# A phenylalanine, an acidic loop and a nanobody

An aromatic side chain in a surface strand gives a binder something greasy to cover. On this target, a phenylalanine of that kind sits close to a loop rich in acidic residues, so a binder must satisfy two very different neighbors at once. The target is the methylamine utilization protein from Ahtivirus sagseatwo, and the binder is a nanobody. Structures and outcomes alike are computed here, not measured, and only experiments could confirm them.

Target sequence: MMQSWKNTPKLQRYIKMDNVKILLLKNGGLTDYLIGRVTELDEEPSVFVEKCYKIQSEDMEPYPCYAKQRDLFLTSDSIFTIVEPNKAVLEMYLDKEKSEPTTE

Starting nanobody: QVQLQESGGGLVQAGGSLRLSCAASGTDLSGYILGWYRQAPGKQREWVAGISSRGTTTYADFVKGRFTISRDNAKNTVFLQMNSLKPEDTAVYYCNRHKRKSEPEGLPWGKGTQVTVSS

Structure prediction before any mutation:
């Protein structure tokens, strides 16, 4: 959509997208598909995830549900793998992230 | 010029409580993930607790609900409330930022604060 680009100063509205990742977790033999903004850390817990959603079929829901803050610290042994979202999934994530109400 | 100054340690009997504080100067801690670490004699420094910029907390397994990390960004300070202390908690305690893999270097460590738990 062209509207947001035209309404911003040239370099002030770059949307950071390269830290949005899909995480597959180990949880008792099931793999949950989570998506969020990932920061890798030098020590355990080695992965920090912000604004996390659980991917469900053709949608995504806030994860954890009912949490005031949806930031997660994950240890490396809790993660099966981390992958890049495809374009459609990334765009859906960014739309969901922008739609979130500001918390007090 | 960056300094991390830990305080609040001391000698306490098992089952007792201490509250540690860590103030930073020369850097702004807001926006960073902060942690508490400890080092017992002859052992490697180990992570104890972490807190995100938004207040989400995480703890090492050995804490088992006994410690609470918190932060006050206005005072540029991170805290560790330690309850139900055990002799095995005896160590020098340090604070620092969790270094992101994307960052070239972390902050220098402070001197730490000694916690000694007698049985």

Residues are numbered sequentially along each chain. The phenylalanine is the target's Phe73, and in the starting model it touches the binder's Ile33, Ser52, Thr56 and Thr58. The acidic loop includes the target's Asp42, Glu43 and Glu44, which lie near the binder's CDR3. Each candidate below is compared with the working design, meaning the best predicted design up to that point.

## The Phe73 patch and the loop beside it

What happens when Thr56, in the binder's CDR2, becomes tyrosine (T56Y)?

Prediction: T56Y is expected to reduce affinity greatly, so Thr56 stays. The threonine rests against the target's Asp71 and Phe73. With tyrosine, the model settles on no reliable binding pose, so there are no new contacts to read. Tyrosine is much larger than threonine, and the likely problem is that this spot has little room for it.

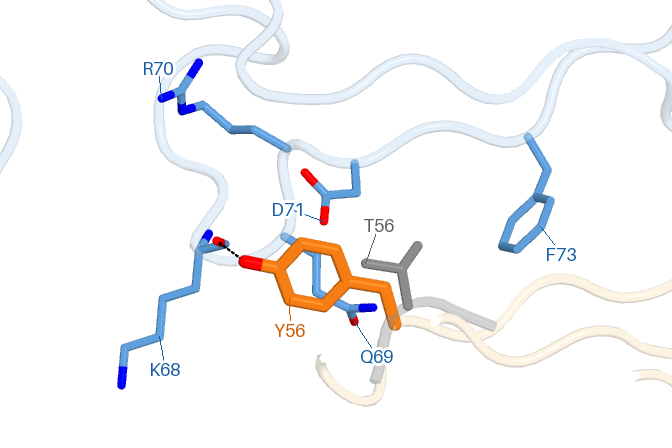
T56Y beside the target's Asp71 and Phe73, with the old side chain in gray, the new one in orange and the target's residues in blue. In every panel, a dashed line is a polar contact in that particular model; the text goes by what most predictions agree on, which may be fewer bonds.

In CDR3, how does asparagine compare with histidine at position 98 (H98N)?

Prediction: H98N is expected to enhance affinity, and it is carried forward. His98 only touches the target's Leu41. Asn98 keeps that contact, adds Glu43, and its side chain hydrogen-bonds to the backbone of Asp42, Glu43 and Pro45. The binder's Tyr37 loses its hydrogen bond to Glu43. A small, polar amide probably suits this stretch of exposed backbone.

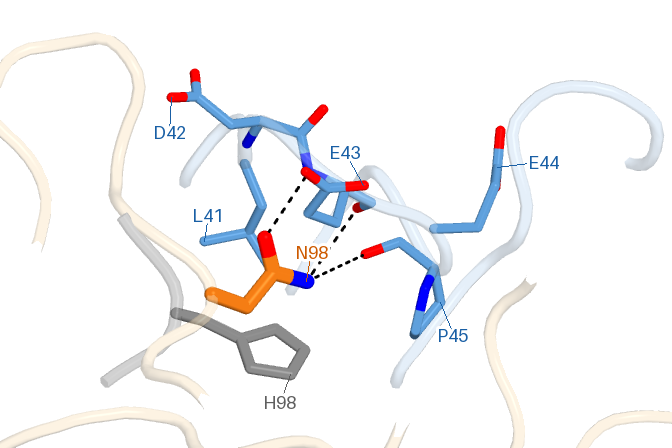
H98N beside the target's Leu41, Asp42, Glu43 and Pro45.

Can the Phe73 patch take a reshaped pair, with leucine for Ile33 in CDR1 and tyrosine for Ser52 in CDR2 (I33L and S52Y)?

Prediction: a large loss of affinity is expected for this pair, and the working design is unchanged. Ile33 covers the target's Leu41, Phe48 and Phe73, while Ser52 touches the two phenylalanines. The candidate yields no dependable pose. Tyrosine adds far more bulk than leucine does, but the swaps come together, so neither can be blamed alone.

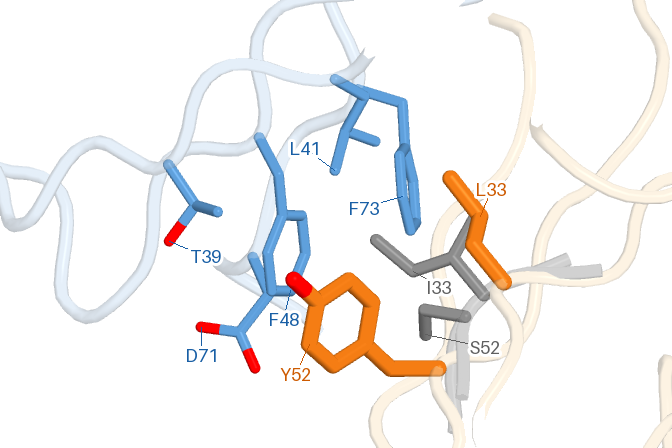
I33L and S52Y near the target's Leu41, Phe48 and Phe73.

## The acidic loop and the CDR3 residues facing it

Does Lys99, in CDR3, need its charge, or will an aromatic ring serve (K99Y)?

Prediction: K99Y is expected to reduce affinity greatly, so the lysine stays. Both residues touch the target's Asp42 and share a backbone-to-backbone hydrogen bond with it. What disappears is the salt bridge between Lys99 and Asp42. Tyrosine carries no positive charge to offer the aspartate, which is the probable reason for the loss.

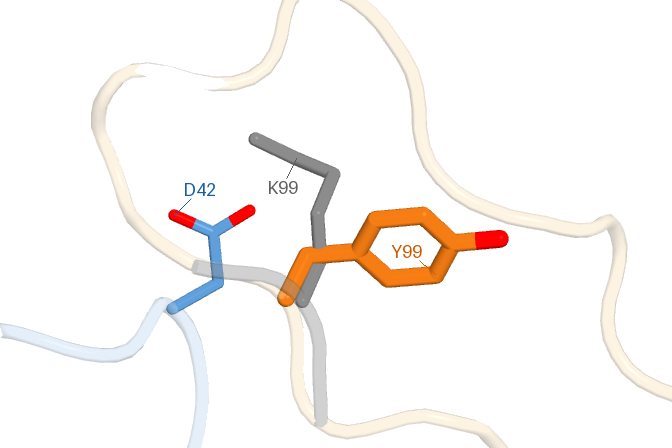
K99Y facing the target's Asp42.

Two positions along in CDR3, is arginine a fair substitute for Lys101 (K101R)?

Prediction: a large loss is expected, and Lys101 is kept. The lysine has a backbone-to-backbone hydrogen bond with the target's Glu40, touches Glu40, Leu41 and Asp42, and forms a salt bridge with Asp42. The arginine version has no trustworthy pose. Since arginine is also positively charged, charge alone cannot explain this result, and the contacts do not reveal what does.

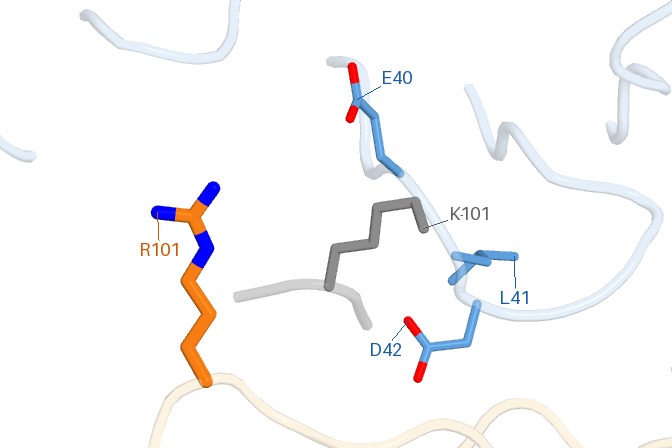
K101R near the target's Glu40, Leu41 and Asp42, with the variant laid onto the earlier design's pose.

What if Ser52 turns greasy while Asn98 shortens to serine (S52L and N98S)?

Prediction: together, these swaps are expected to reduce affinity greatly, and neither is adopted. Ser52 touches the target's Phe48 and Phe73, and Asn98 holds the backbone of the acidic loop. No convincing pose emerges for the pair. Serine lacks asparagine's amide and leucine is bulkier than serine, so either change could matter, but this candidate cannot separate them.

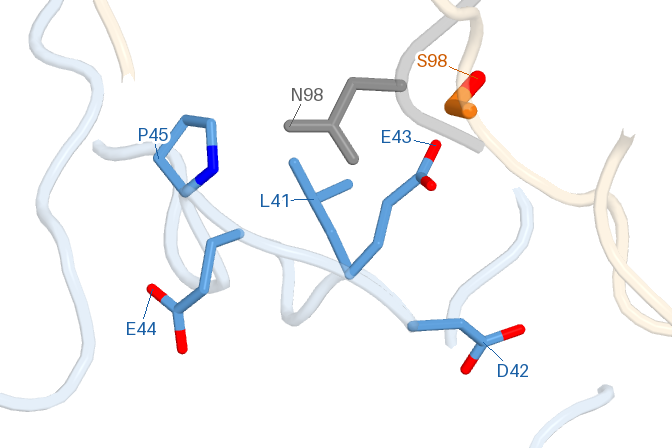
N98S beside the target's Leu41, Asp42, Glu43 and Pro45.

## The borders of the patch: Pro45, Thr39 and Asp71

At the CDR2 edge, can Thr58 give way to aspartate (T58D)?

Prediction: T58D is expected to bring a large drop in affinity, and Thr58 remains. The threonine lies against the target's Pro45 and Phe73, both nonpolar. The aspartate version finds no stable pose in the model. A negative charge is probably a poor match for such greasy neighbors.

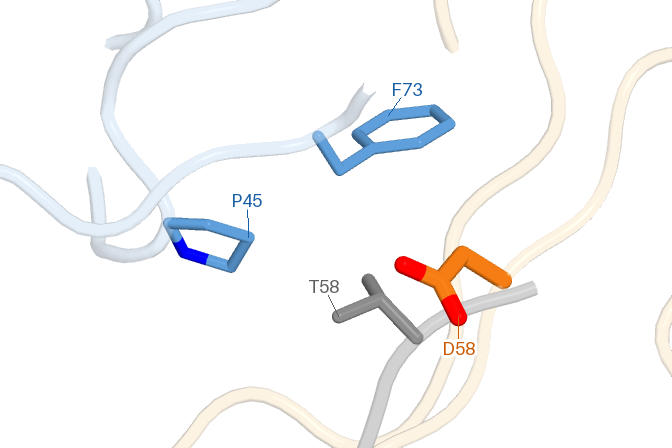
T58D beside the target's Pro45 and Phe73.

Does Arg100, in CDR3, do anything that an uncharged methionine cannot (R100M)?

Prediction: affinity is expected to stay about the same, and the working design keeps its arginine. Arg100 touches the target's Thr39 and Leu41, while Met100 retains only Thr39. The arginine's positive charge seems to contribute little here.

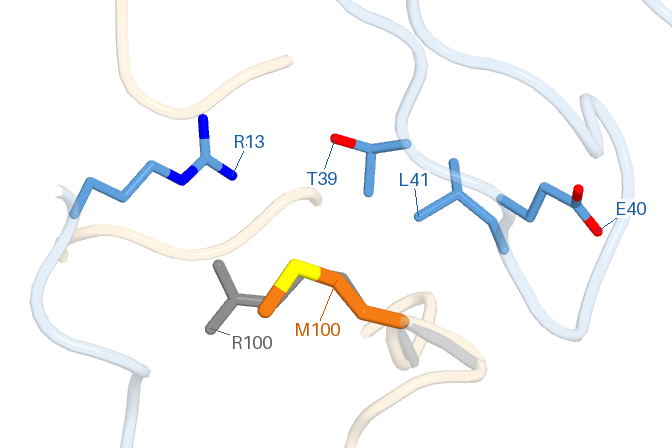
R100M near the target's Thr39 and Leu41, with the old binder laid onto the new pose.

In CDR2, what do threonine at position 54 and isoleucine at position 58 do together (R54T and T58I)?

Prediction: the pair is expected to enhance affinity, and both swaps are carried forward. Arg54 has only marginal contact with the target's Gln69 and Asp71, whereas Thr54 hydrogen-bonds to Asp71. Ile58 touches Pro45 and Phe73, just as Thr58 did, but with a greasier side chain. The unchanged Ser52 also gains a hydrogen bond to Asp71. These changes plausibly help, although the share owed to each swap is unknown.

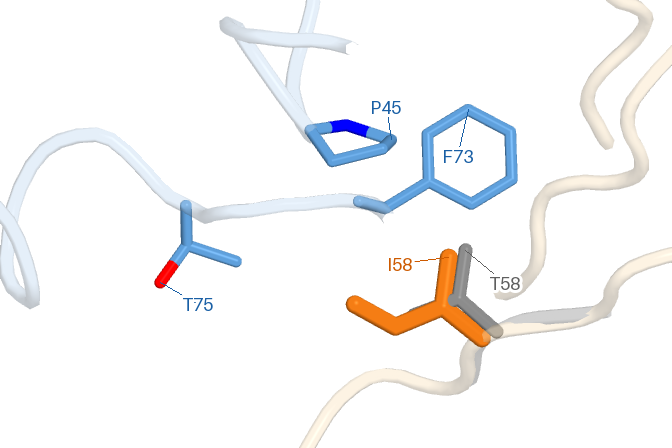
T58I beside the target's Pro45 and Phe73.

Could Ser52 carry a negative charge instead (S52D)?

Prediction: S52D is expected to reduce affinity greatly, so the serine stays. Ser52 touches the target's Phe48 and Phe73 and hydrogen-bonds to Asp71. With aspartate, the model offers no pose worth trusting. Repulsion between two negative charges, the new one and that of Asp71, is a likely cause.

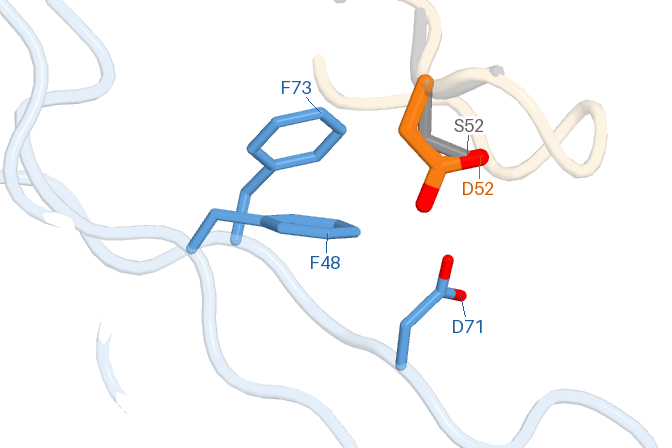
S52D near the target's Phe48, Asp71 and Phe73, with the variant laid onto the earlier design's pose.

## The CDR3 tip along Thr39, Glu40 and Leu41

Can an aromatic side chain stand in for Lys101 (K101Y)?

Prediction: a large loss of affinity is expected, and Lys101 is retained. The lysine touches the target's Glu40 and Leu41, shares a backbone-to-backbone hydrogen bond with Glu40 and forms a salt bridge with Asp42. Tyrosine leaves the pose unresolved. It has no positive charge for Asp42, which may contribute, though K101R shows that keeping the charge is not enough.

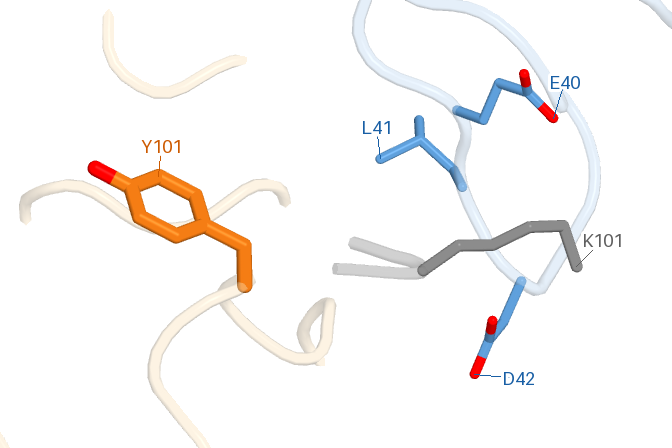
K101Y near the target's Glu40, Leu41 and Asp42, with the variant laid onto the earlier design's pose.

What does proline do at position 100, in place of arginine (R100P)?

Prediction: R100P is expected to enhance affinity, and it joins the working design. Pro100 still touches the target's Thr39 but gives up Leu41. Next to it, Lys101 now rests against Asp42 instead of forming a salt bridge with it. On paper these changes look like losses, so the contacts do not explain the predicted gain.

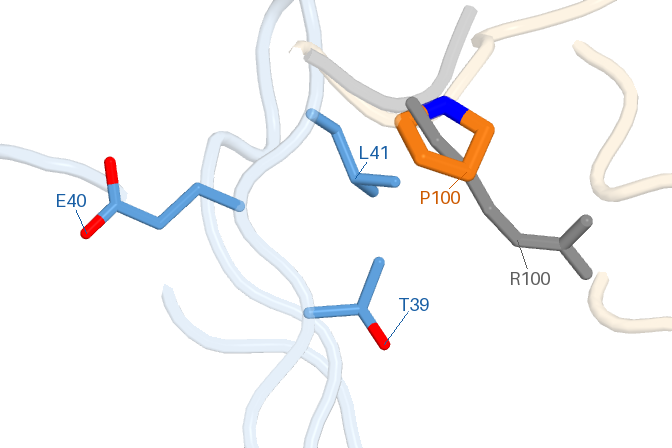
R100P near the target's Thr39 and Leu41.

What if CDR1 also receives a proline, at position 33, while Thr57 in CDR2 is trimmed to serine (I33P and T57S)?

Prediction: the pair is expected to reduce affinity, and neither swap is kept. Pro33 still meets the target's Leu41 and Phe73 but loses Phe48. Thr57's faint contact with Phe73 goes, and so does Thr56's firmer one. Asn98 gains a hydrogen bond to the backbone of Glu44, and Pro100 gains contact with Leu41. Thinner cover over the two phenylalanines is a plausible reason, but the swaps cannot be told apart.

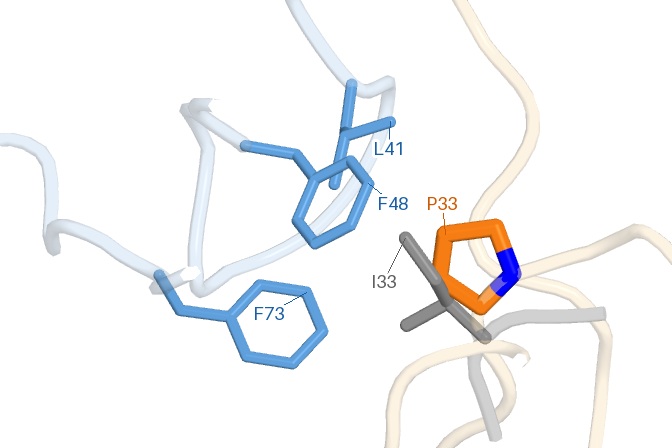
I33P beside the target's Leu41, Phe48 and Phe73.

Is threonine as good as proline at position 100 (P100T)?

Prediction: P100T is expected to reduce affinity greatly, and the proline stays. Yet Thr100 keeps the target's Thr39 and adds Leu41, Trp47 gains a hydrogen bond to the backbone of Glu44, and Lys101 regains its salt bridge with Asp42. Against that, Asn98 loses its hydrogen bond to the backbone of Pro45, and Lys101 no longer lies against Asp42. This mixed balance does not account for so large a loss.

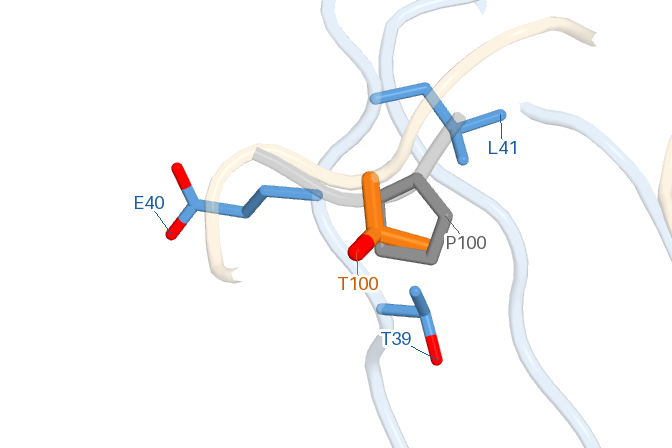
P100T near the target's Thr39 and Leu41.

## Across the interface, from Pro45 to Asp42

What follows from tryptophan at position 58 and methionine at position 99 (I58W and K99M)?

Prediction: a large loss is expected from the pair, and the working design stands. Trp58 keeps the target's Phe73 but loses Pro45, and Trp47 loses Thr75. Met99 keeps its backbone-to-backbone hydrogen bond with Asp42 but not the side-chain contact or the salt bridge. The missing positive charge is a likely contributor, in line with K99Y, while the effect of Trp58 remains unseparated.

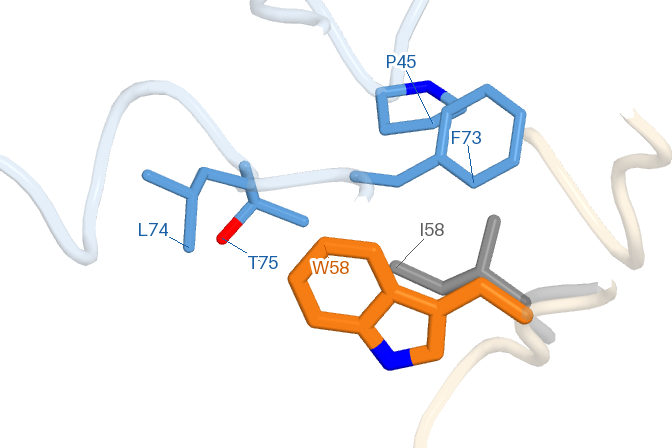
I58W near the target's Pro45, Phe73 and Thr75.

Does position 100 accept a negative charge (P100E)?

Prediction: P100E is expected to reduce affinity, so Pro100 is kept. Glu100 still touches the target's Thr39, and Lys101 exchanges its contact with Asp42 for a salt bridge. Extra negative charge near an acidic surface may be unwelcome, but uncharged threonine is predicted to do worse still, so charge is not the whole story.

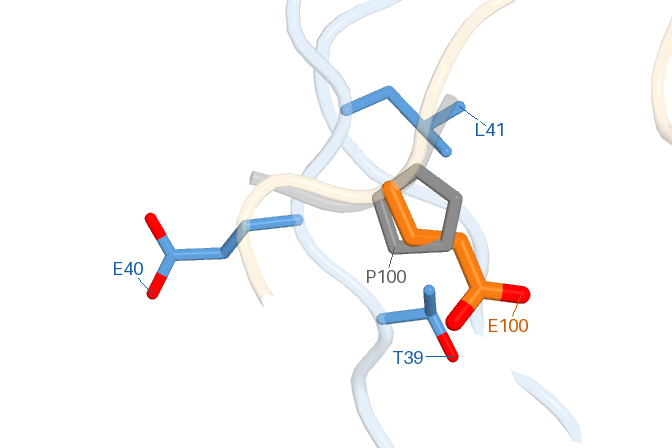
P100E near the target's Thr39, Glu40 and Leu41, with the old binder laid onto the new pose.

What if Thr56 loses its side chain altogether (T56G)?

Prediction: T56G is expected to reduce affinity, and the threonine remains. Thr56 hydrogen-bonds to the target's Asp71 and touches Phe73. Gly56 only grazes Gln69, Asp71 and Phe73. Asn98 does gain a hydrogen bond to the backbone of Glu44. Glycine has no side chain with which to replace what threonine provides, which probably explains the loss.

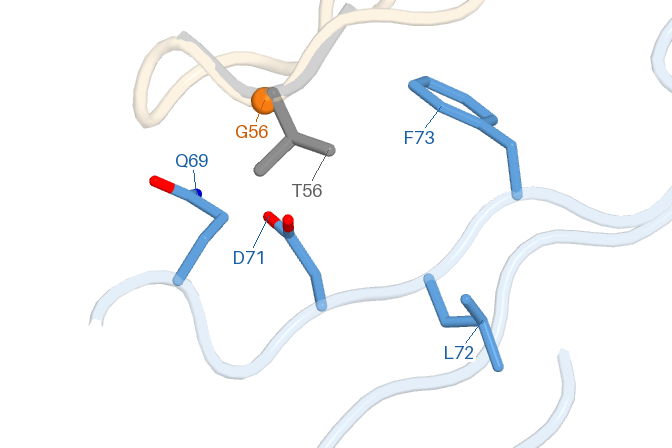
T56G near the target's Gln69, Asp71 and Phe73.

Can a positive charge at position 52 exploit Asp71, with leucine at position 58 (S52R and I58L)?

Prediction: the pair is expected to reduce affinity greatly, and neither swap is adopted. Arg52 does form salt bridges with the target's Glu50 and Asp71, but it loses Phe73. Leu58 keeps Pro45 and Phe73, and the binder's Trp109 gains contact with Glu43. Meanwhile Thr54 and Thr56 lose their hydrogen bonds to Asp71, and Thr56 also leaves Phe73. The new salt bridges probably do not repay those losses, though the two swaps are not separated.

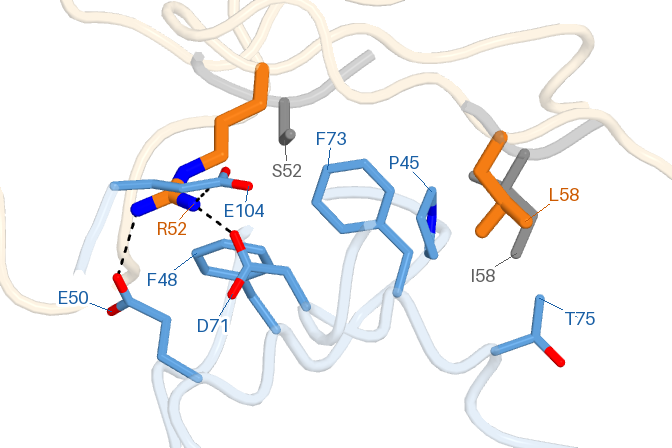
S52R and I58L near the target's Pro45, Phe48, Glu50, Asp71 and Phe73.

How does the CDR3 tip respond to asparagine at position 100 and tyrosine at position 101 (P100N and K101Y)?

Prediction: a large loss of affinity is expected, and the working design keeps Pro100 and Lys101. Those residues touch the target's Thr39, and Glu40, Leu41 and Asp42, respectively. The candidate has no pose firm enough to interpret. K101Y alone was already predicted to be harmful in an earlier working design, so it may suffice here, leaving the effect of P100N unknown.

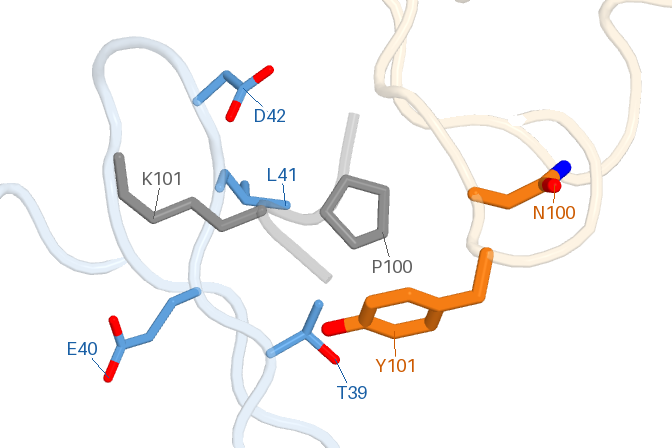
P100N and K101Y near the target's Thr39, Glu40, Leu41 and Asp42, with the variant laid onto the earlier design's pose.

## The design that emerges

The best predicted design carries H98N, R54T, T58I and R100P. Compared with the starting nanobody, it has a large predicted gain in affinity.

Best predicted design: QVQLQESGGGLVQAGGSLRLSCAASGTDLSGYILGWYRQAPGKQREWVAGISSTGTTIYADFVKGRFTISRDNAKNTVFLQMNSLKPEDTAVYYCNRNKPKSEPEGLPWGKGTQVTVSS

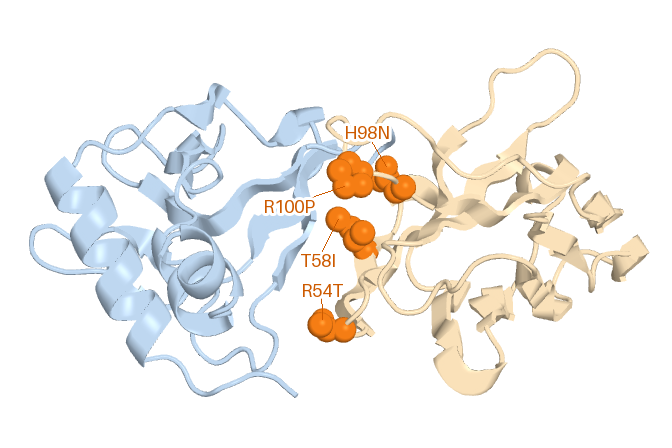
The whole complex, with the target in pale blue, the binder in pale orange and the side chains that differ from the start shown as orange spheres.

## What this target wants from a binder

The predictions favor a binder that treats the site as two surfaces. Over the target's Phe73, Phe48 and Pro45, they favor nonpolar side chains at positions 33 and 58. Isoleucine is the best choice seen at both, although its benefit at 58 arrived together with R54T, and the alternatives at 33 were tried only in pairs. Aspartate at 58 is best avoided.

Near Asp71, small hydroxyl-bearing residues are favored: Ser52, Thr54 and Thr56. At 56, both tyrosine and glycine are predicted to cost affinity, which points to a modest side chain. At 52, aspartate is a poor choice by itself, and tyrosine, leucine and arginine all appear in losing pairs. The case for Thr54 is less certain, because it was tested only alongside T58I.

Along the acidic loop, Asn98 is favored for its side-chain hydrogen bonds to the target's backbone, and Lys99 for its positive charge opposite Asp42. Lys101 also looks hard to replace, since even arginine is predicted to fail there. Position 100 favors proline over arginine, methionine, threonine and glutamate, for reasons the contacts leave open. The general caution is to keep negative charge away from positions 52, 58 and 100, and not to assume that an added salt bridge will make up for contacts lost elsewhere.